A tyrosine on a helix of the target, a PadR family transcriptional regulator from Bradyrhizobium sp. Leo170, marks the site addressed by this 89-residue minibinder. All structures and outcomes here are computed, and none rests on a binding measurement.

Target sequence: MDQIGQLEQMVMLAIQRLHPSAYGISLQKELKVRTGREYSVGTIYAVLDKIERKGFVKPKQGEATPERGGRAKIYFNLTAQGQAALQASLSAIDNLRANTRFAPVMS

Starting binder: SSLEKELTRFKKDLMYGDYEKLDYREPPYRAFKKKKRKYKRFIRKELGKLSKKVAKALIDALENGDFDGNSNGEADKLLKKLLKIAAKA

Computed backbone of the complex, before any changes:
């Protein structure tokens, strides 16, 4: 119920990595580069809508650009609540990873 | 049936639509939200005639389900189950 889903965490991390230029296509590209997974833009928007409803991100209409015929993009930034929730979720994972050993993977 | 076709079209359009090539009149994220609201109204109206509980369950899955971009997500599975139930009615 209060957990941040894995894709939600990844999108929120990508938003922070791309700050201040996180929008649908840039998020899709960042996730592909960093995770190797290609998500549809519709999936990205569904996640953004969900975390917006939770209060974790705030959309902001950016300036129009000539390349898009004057139409502005919607950019996304983490709220203070979103940053805190993300940090808490990642810290919980880091605590579980502490002193956890795995067999070496050798090629 | 016509209802199954509409729900299938809804799933494809919402999850795999090309929001970045839509009309320039509004930003793509806003277009996504409008389309989602349209499909929620459709679900309430058409599935609500058969079962308000089923329609609510599908809307809850759309709002709160995991979205990983593949066809085997929880929302897709729930939609398939609900369509089977509706077809038997």
């Amino acid at each position: 119920m209060d957990q941040i889903g894995q894709l939600e965490q990844m999108v929120m991390l990508a938003i922070q990595r791309l700050h201040p230029s996180a929008y649908g296509i840039s998020l899709q590209k960042e996730l592909k580069v960093r995770t190797g997974r290609e998500y549809s833009v519709g999936t990205i928007y569904a996640v953004l809508d969900k975390i917006e409803r939770k209060g974790f991100v705030k959309p902001k209409q950016g300036e129009a650009t000539p390349e898009r015929g004057g139409r502005a993009k919607i950019y996304f930034n983490l709220t203070a609540q979103g940053q805190a929730a993300l940090q808490a979720s990642l810290s919980a994972i880091d605590n579980l990873r502490a002193n956890t050993r795995f067999a070496p993977v050798m090629s | 049936s016509s209802l199954e076709k509409e729900l299938t079209r809804f799933k494809k359009d919402l999850m795999y639509g090309d929001y970045e090539k839509l009309d320039y009149r509004e930003p793509p994220y806003r277009a996504f939200k409008k389309k989602k609201r349209k499909y929620k109204r459709f679900i309430r109206k058409e599935l609500g005639k058969l079962s308000k509980k089923v329609a609510k369950a599908l809307i809850d899955a759309l709002e709160n389900g995991d979205f990983d971009g593949n066809s085997n997500g929880e929302a897709d599975k729930l939609l398939k189950k609900l369509l089977k139930i509706a077809a038997k009615a």

That tyrosine, target Y45, initially meets binder Y19, E20, P28, Y29 and F32. Further along its helix, target D49, K50, E52 and R53 form a charged patch. Below, residues belong to the binder unless marked as the target's, and each mutant is made from and compared with the running best.

The L22I, F32T mutant shows greatly reduced predicted binding. Loop residue L22 only grazes target R71, whereas F32, on helix 2, lies against target Y45 and A46. A small, polar threonine probably covers that surface poorly, but the mutant cannot be placed reliably, and the two effects are not separated.

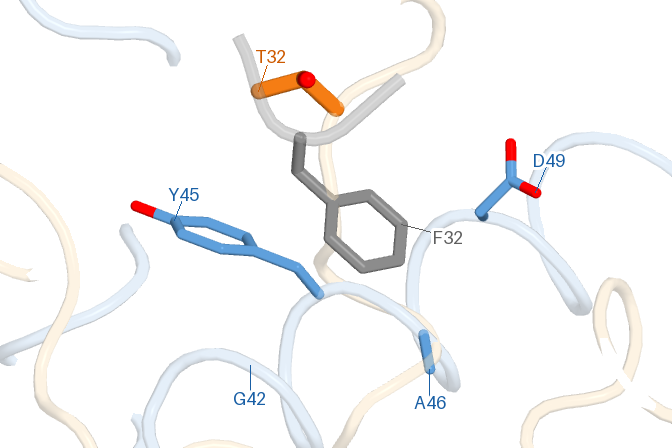
F32T laid onto the earlier pose, with the old side chain gray, the new one orange, and target G42, Y45, A46 and D49 blue. Dashes in these pictures mark polar contacts in a single prediction; some don't hold up in repeat predictions, and the text doesn't count them.

With D23E and Y29Q, predicted binding is sharply reduced. Loop residue D23 has a backbone hydrogen bond with target R71. Y29, on helix 2, nestles among target Y45, L48, D49, I74 and F76, and hydrogen-bonds to target E52 and the target D49 backbone. Glutamine lacks the ring that suits this largely nonpolar pocket, a plausible reason why no dependable complex emerges, although D23E may contribute.

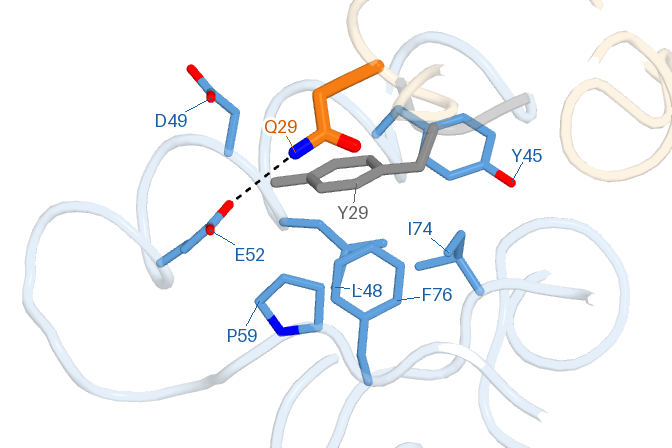
Y29Q among target Y45, L48, D49, E52, I74 and F76.

F32I alone greatly reduces predicted binding and leaves the binder's placement uncertain. Hydrophobicity thus appears insufficient here: the flat phenyl ring probably fits target Y45 and A46 in a way that branched isoleucine cannot.

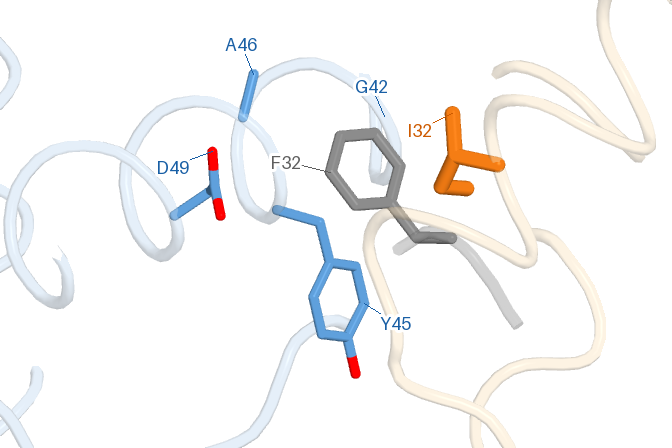
F32I beside target G42, Y45, A46 and D49.

K34R improves predicted binding and is carried forward. Neither lysine nor arginine at this helix 2 position keeps a consistent contact with the target, so the contacts do not explain the gain.

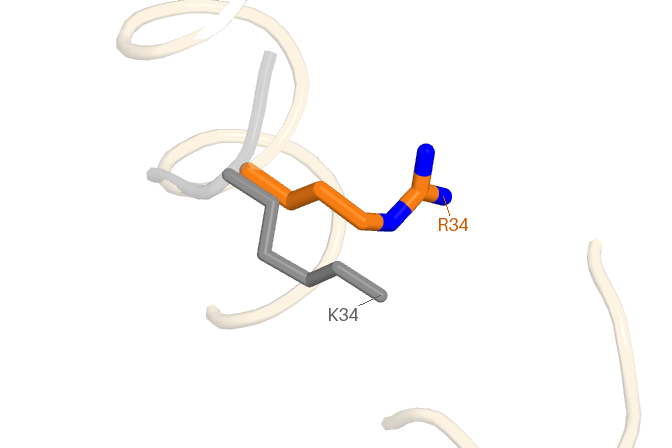
K34R, with no target residue close enough to draw.

Predicted binding is improved by E26G with Y39F, and both enter the running best. Loop residue E26 has no lasting target contact at this stage, and glycine only brushes target R71. Position 39, on helix 2, engages the target in neither form. Elsewhere, N64 gains a hydrogen bond to target R53, and G65 a backbone hydrogen bond to target K50. The benefit may be indirect and cannot be assigned to either substitution.

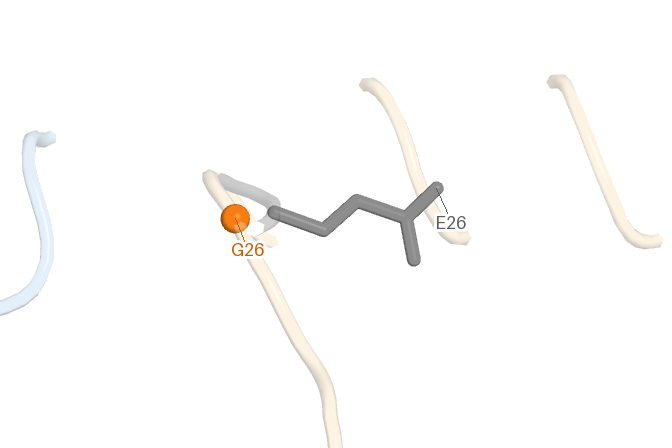
E26G, with no target residue in drawing range.

Combining Y29L with D68E reduces predicted binding. Leucine still touches target L48, D49 and F76, but gives up target Y45 and I74 and the tyrosine's hydrogen bonds. Loop position 68 trades glancing contacts for a hydrogen bond to target S40. The binder shifts, bringing E20 against target Y23 while M15, R30 and N64 lose hydrogen bonds to target S40, Q61 and R53, respectively. An underfilled pocket is a likely contributor.

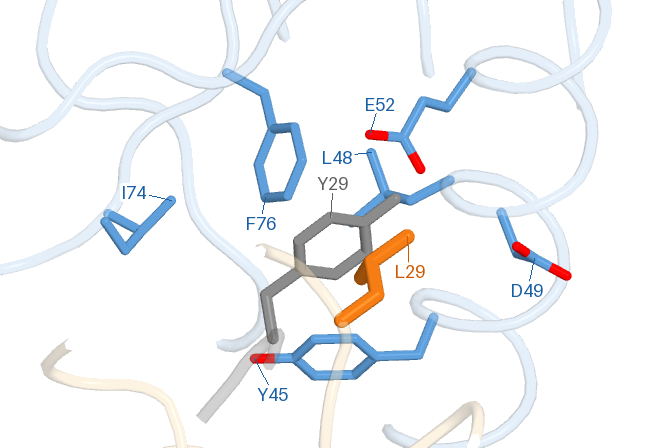
Y29L among target Y45, L48, D49, E52, I74 and F76.

In the G65A mutant, predicted binding is strongly reduced. G65 sits in the loop after helix 3 and has the backbone bond to target K50; with alanine, no trustworthy arrangement is found. The loop may need a conformation, or a close approach, that only glycine allows.

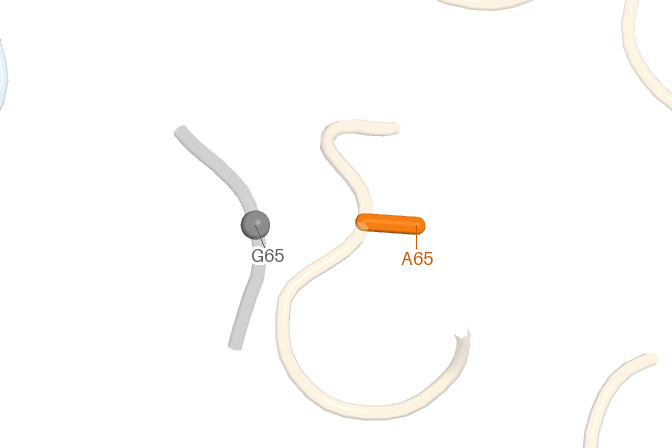
G65A laid onto the earlier pose, with no target residue near enough to show.

E63T, on helix 3, reduces predicted binding by a wide margin. Glutamate forms a salt bridge and a backbone hydrogen bond with target R53, whereas threonine merely skims target A46. The bonds from N64 to target R53 and G65 to target K50 also disappear, and K56 brings a like charge near target R53. These costs apparently outweigh both the removal of a negative charge near target D49 and new F67 contacts with target L7 and V47.

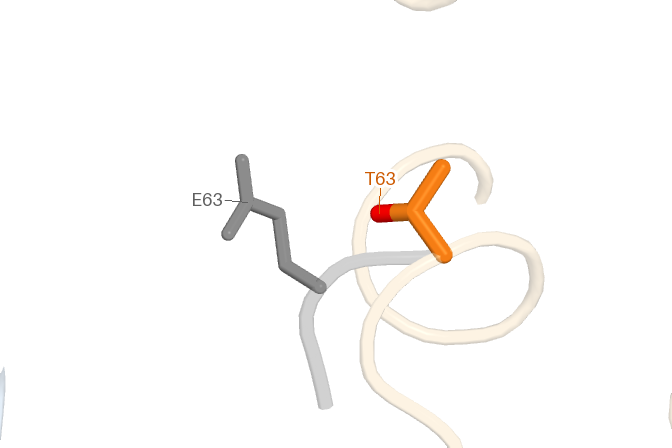
E63T, with the old binder laid onto the new pose and no target residue drawn.

Y29F together with F32L leaves predicted binding greatly reduced. F29 retains much of the pocket contact but has no hydroxyl for hydrogen bonding, and L32 meets target D49 instead of target Y45 and A46. The binder moves, separating M15 from target T43 and breaking the links of R30 to target Q61 and K33 to target E52. Either substitution could be responsible.

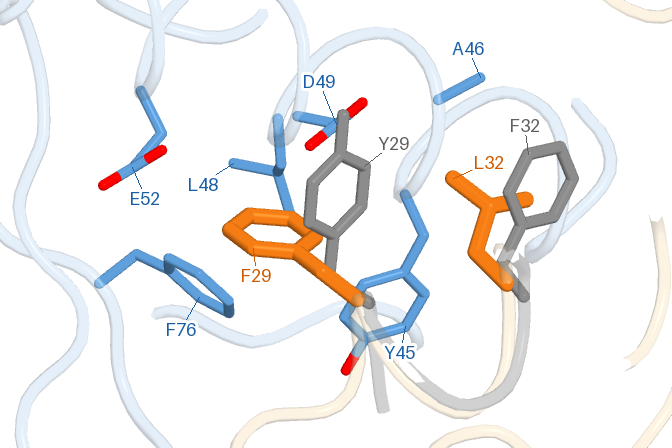
Y29F and F32L near target Y45, A46, D49 and E52, with the old binder laid onto the new pose.

Predicted binding is severely reduced by E63A, and the model settles on no reliable complex. Like threonine, alanine cannot form a salt bridge with target R53, which supports the inference that this charge pair helps anchor helix 3.

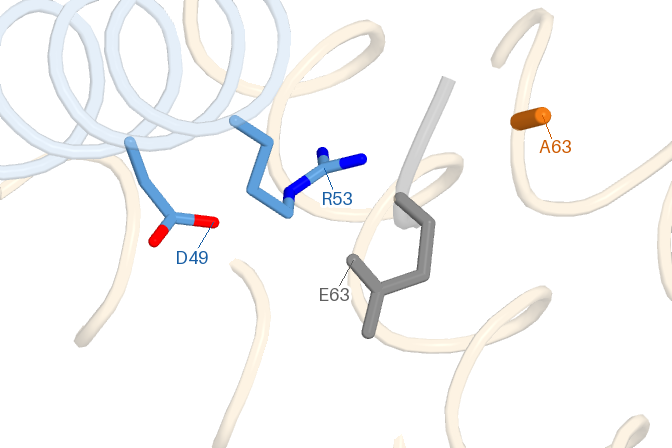
E63A laid onto the earlier pose, beside target D49 and R53.

The R30S mutant has reduced predicted binding. Arginine reaches from helix 2 to hydrogen-bond with target Q61, while serine, presumably too short, holds no contact. The bonds from N64 to target R53 and G65 to target K50 are lost as well.

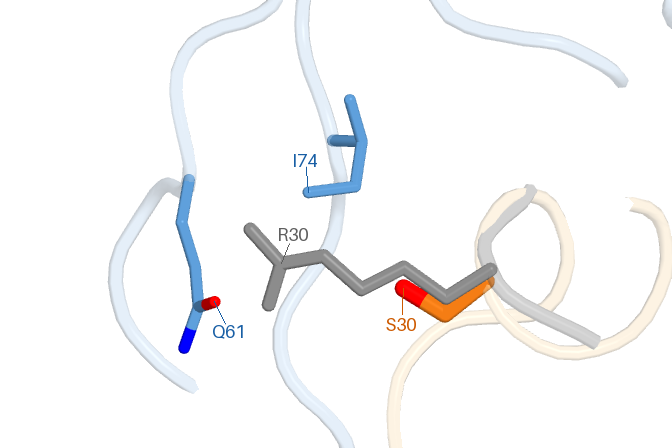
R30S near target Q61 and I74.

Pairing E20R with Y29M strongly reduces predicted binding. In the running best, loop residue E20 rests against target I25 and has a salt bridge and backbone hydrogen bond with target R71. Arginine reverses the charge and keeps only a faint touch on target I25. Methionine preserves much of the pocket contact, but not target I74 or the tyrosine's hydrogen bonds. R30, K33 and G65 also lose their links to target Q61, D49 and K50, respectively. Both substitutions plausibly contribute.

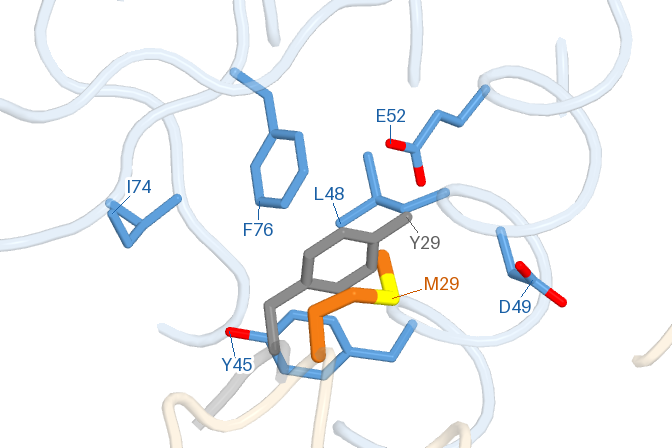
Y29M among target Y45, L48, D49, E52, I74 and F76.

With G65H, predicted binding is greatly reduced. The binder has no well-defined placement, so the fate of the bond to target K50 is unknown. Since small alanine is also poorly tolerated, losing glycine probably matters more than the particular chemistry of histidine.

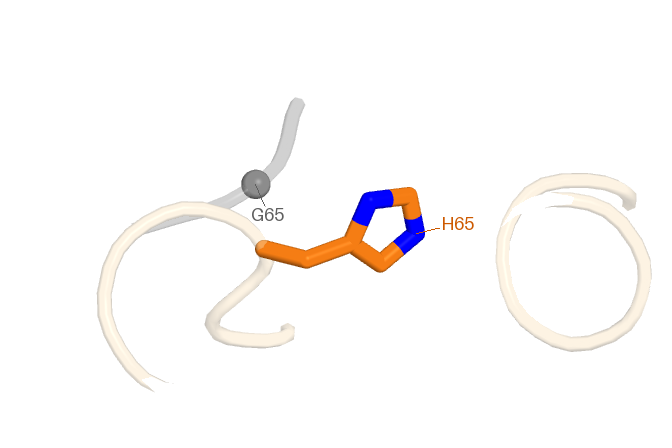
G65H laid onto the earlier pose, with no target residue in range.

P27L reduces predicted binding. Proline, in the loop just before helix 2, contacts target A72 and I74, and leucine keeps only the latter. The rigid proline ring may also help shape the entry to the helix.

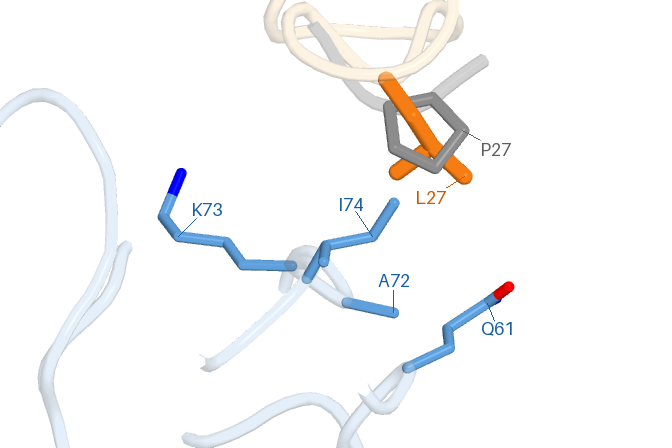
P27L beside target Q61, A72, K73 and I74.

For E20K with P28E, predicted binding is sharply reduced, and no credible docked arrangement results. Lysine removes the acidic partner of target R71, while glutamate puts a charge where P28, at the start of helix 2, lies against target Y45 and R71. Both changes look unfavorable, but neither is tested alone.

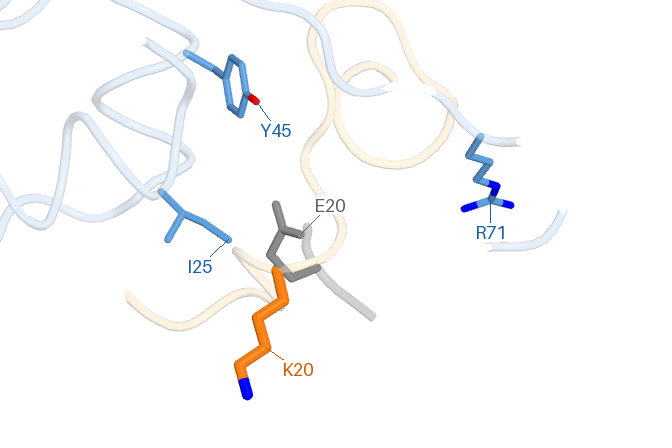
E20K near target I25, Y45 and R71.

K11F improves predicted binding and joins the running best. Neither side chain at this helix 1 position touches the target consistently. Elsewhere, P27 gains contact with target Q61, and F67 with target L7 and T43, suggesting an indirect effect on how the binder sits.

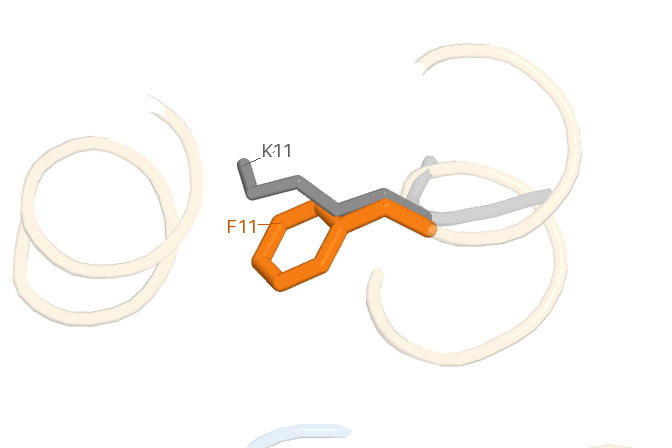
K11F, with no target residue close enough to draw.

The overall best design carries K11F, E26G, K34R and Y39F. Its interface is modelled with confidence, and its predicted binding is greatly improved over the start.

Final binder: SSLEKELTRFFKDLMYGDYEKLDYRGPPYRAFKRKKRKFKRFIRKELGKLSKKVAKALIDALENGDFDGNSNGEADKLLKKLLKIAAKA

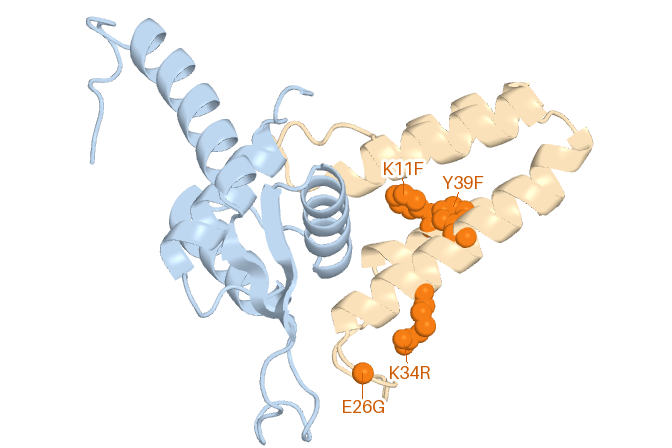
The final complex, with the target pale blue, the binder pale orange, and side chains that differ from the start as orange spheres.

The predictions favor an aromatic core on helix 2: tyrosine at 29, filling the pocket beside target Y45 while hydrogen-bonding to target D49 and E52, and phenylalanine at 32, covering target Y45 and A46. Around it, they favor glutamate at 63 for target R53, glycine at 65 for the backbone bond to target K50 and, less strongly, proline at 27 and arginine at 30. Glutamate at 20, facing target R71, and proline at 28 also appear suitable, on evidence from paired substitutions only. M15 and F67 add nonpolar contact, and K33 and K36 pair with the target's acidic residues, although none of these is varied. Changes to avoid are nonaromatic replacements in the core, any side chain at 65, loss of the acid at 63 and, probably, positive charge at 20. The predicted gains come from positions with little or no direct target contact, with the central side chains left intact.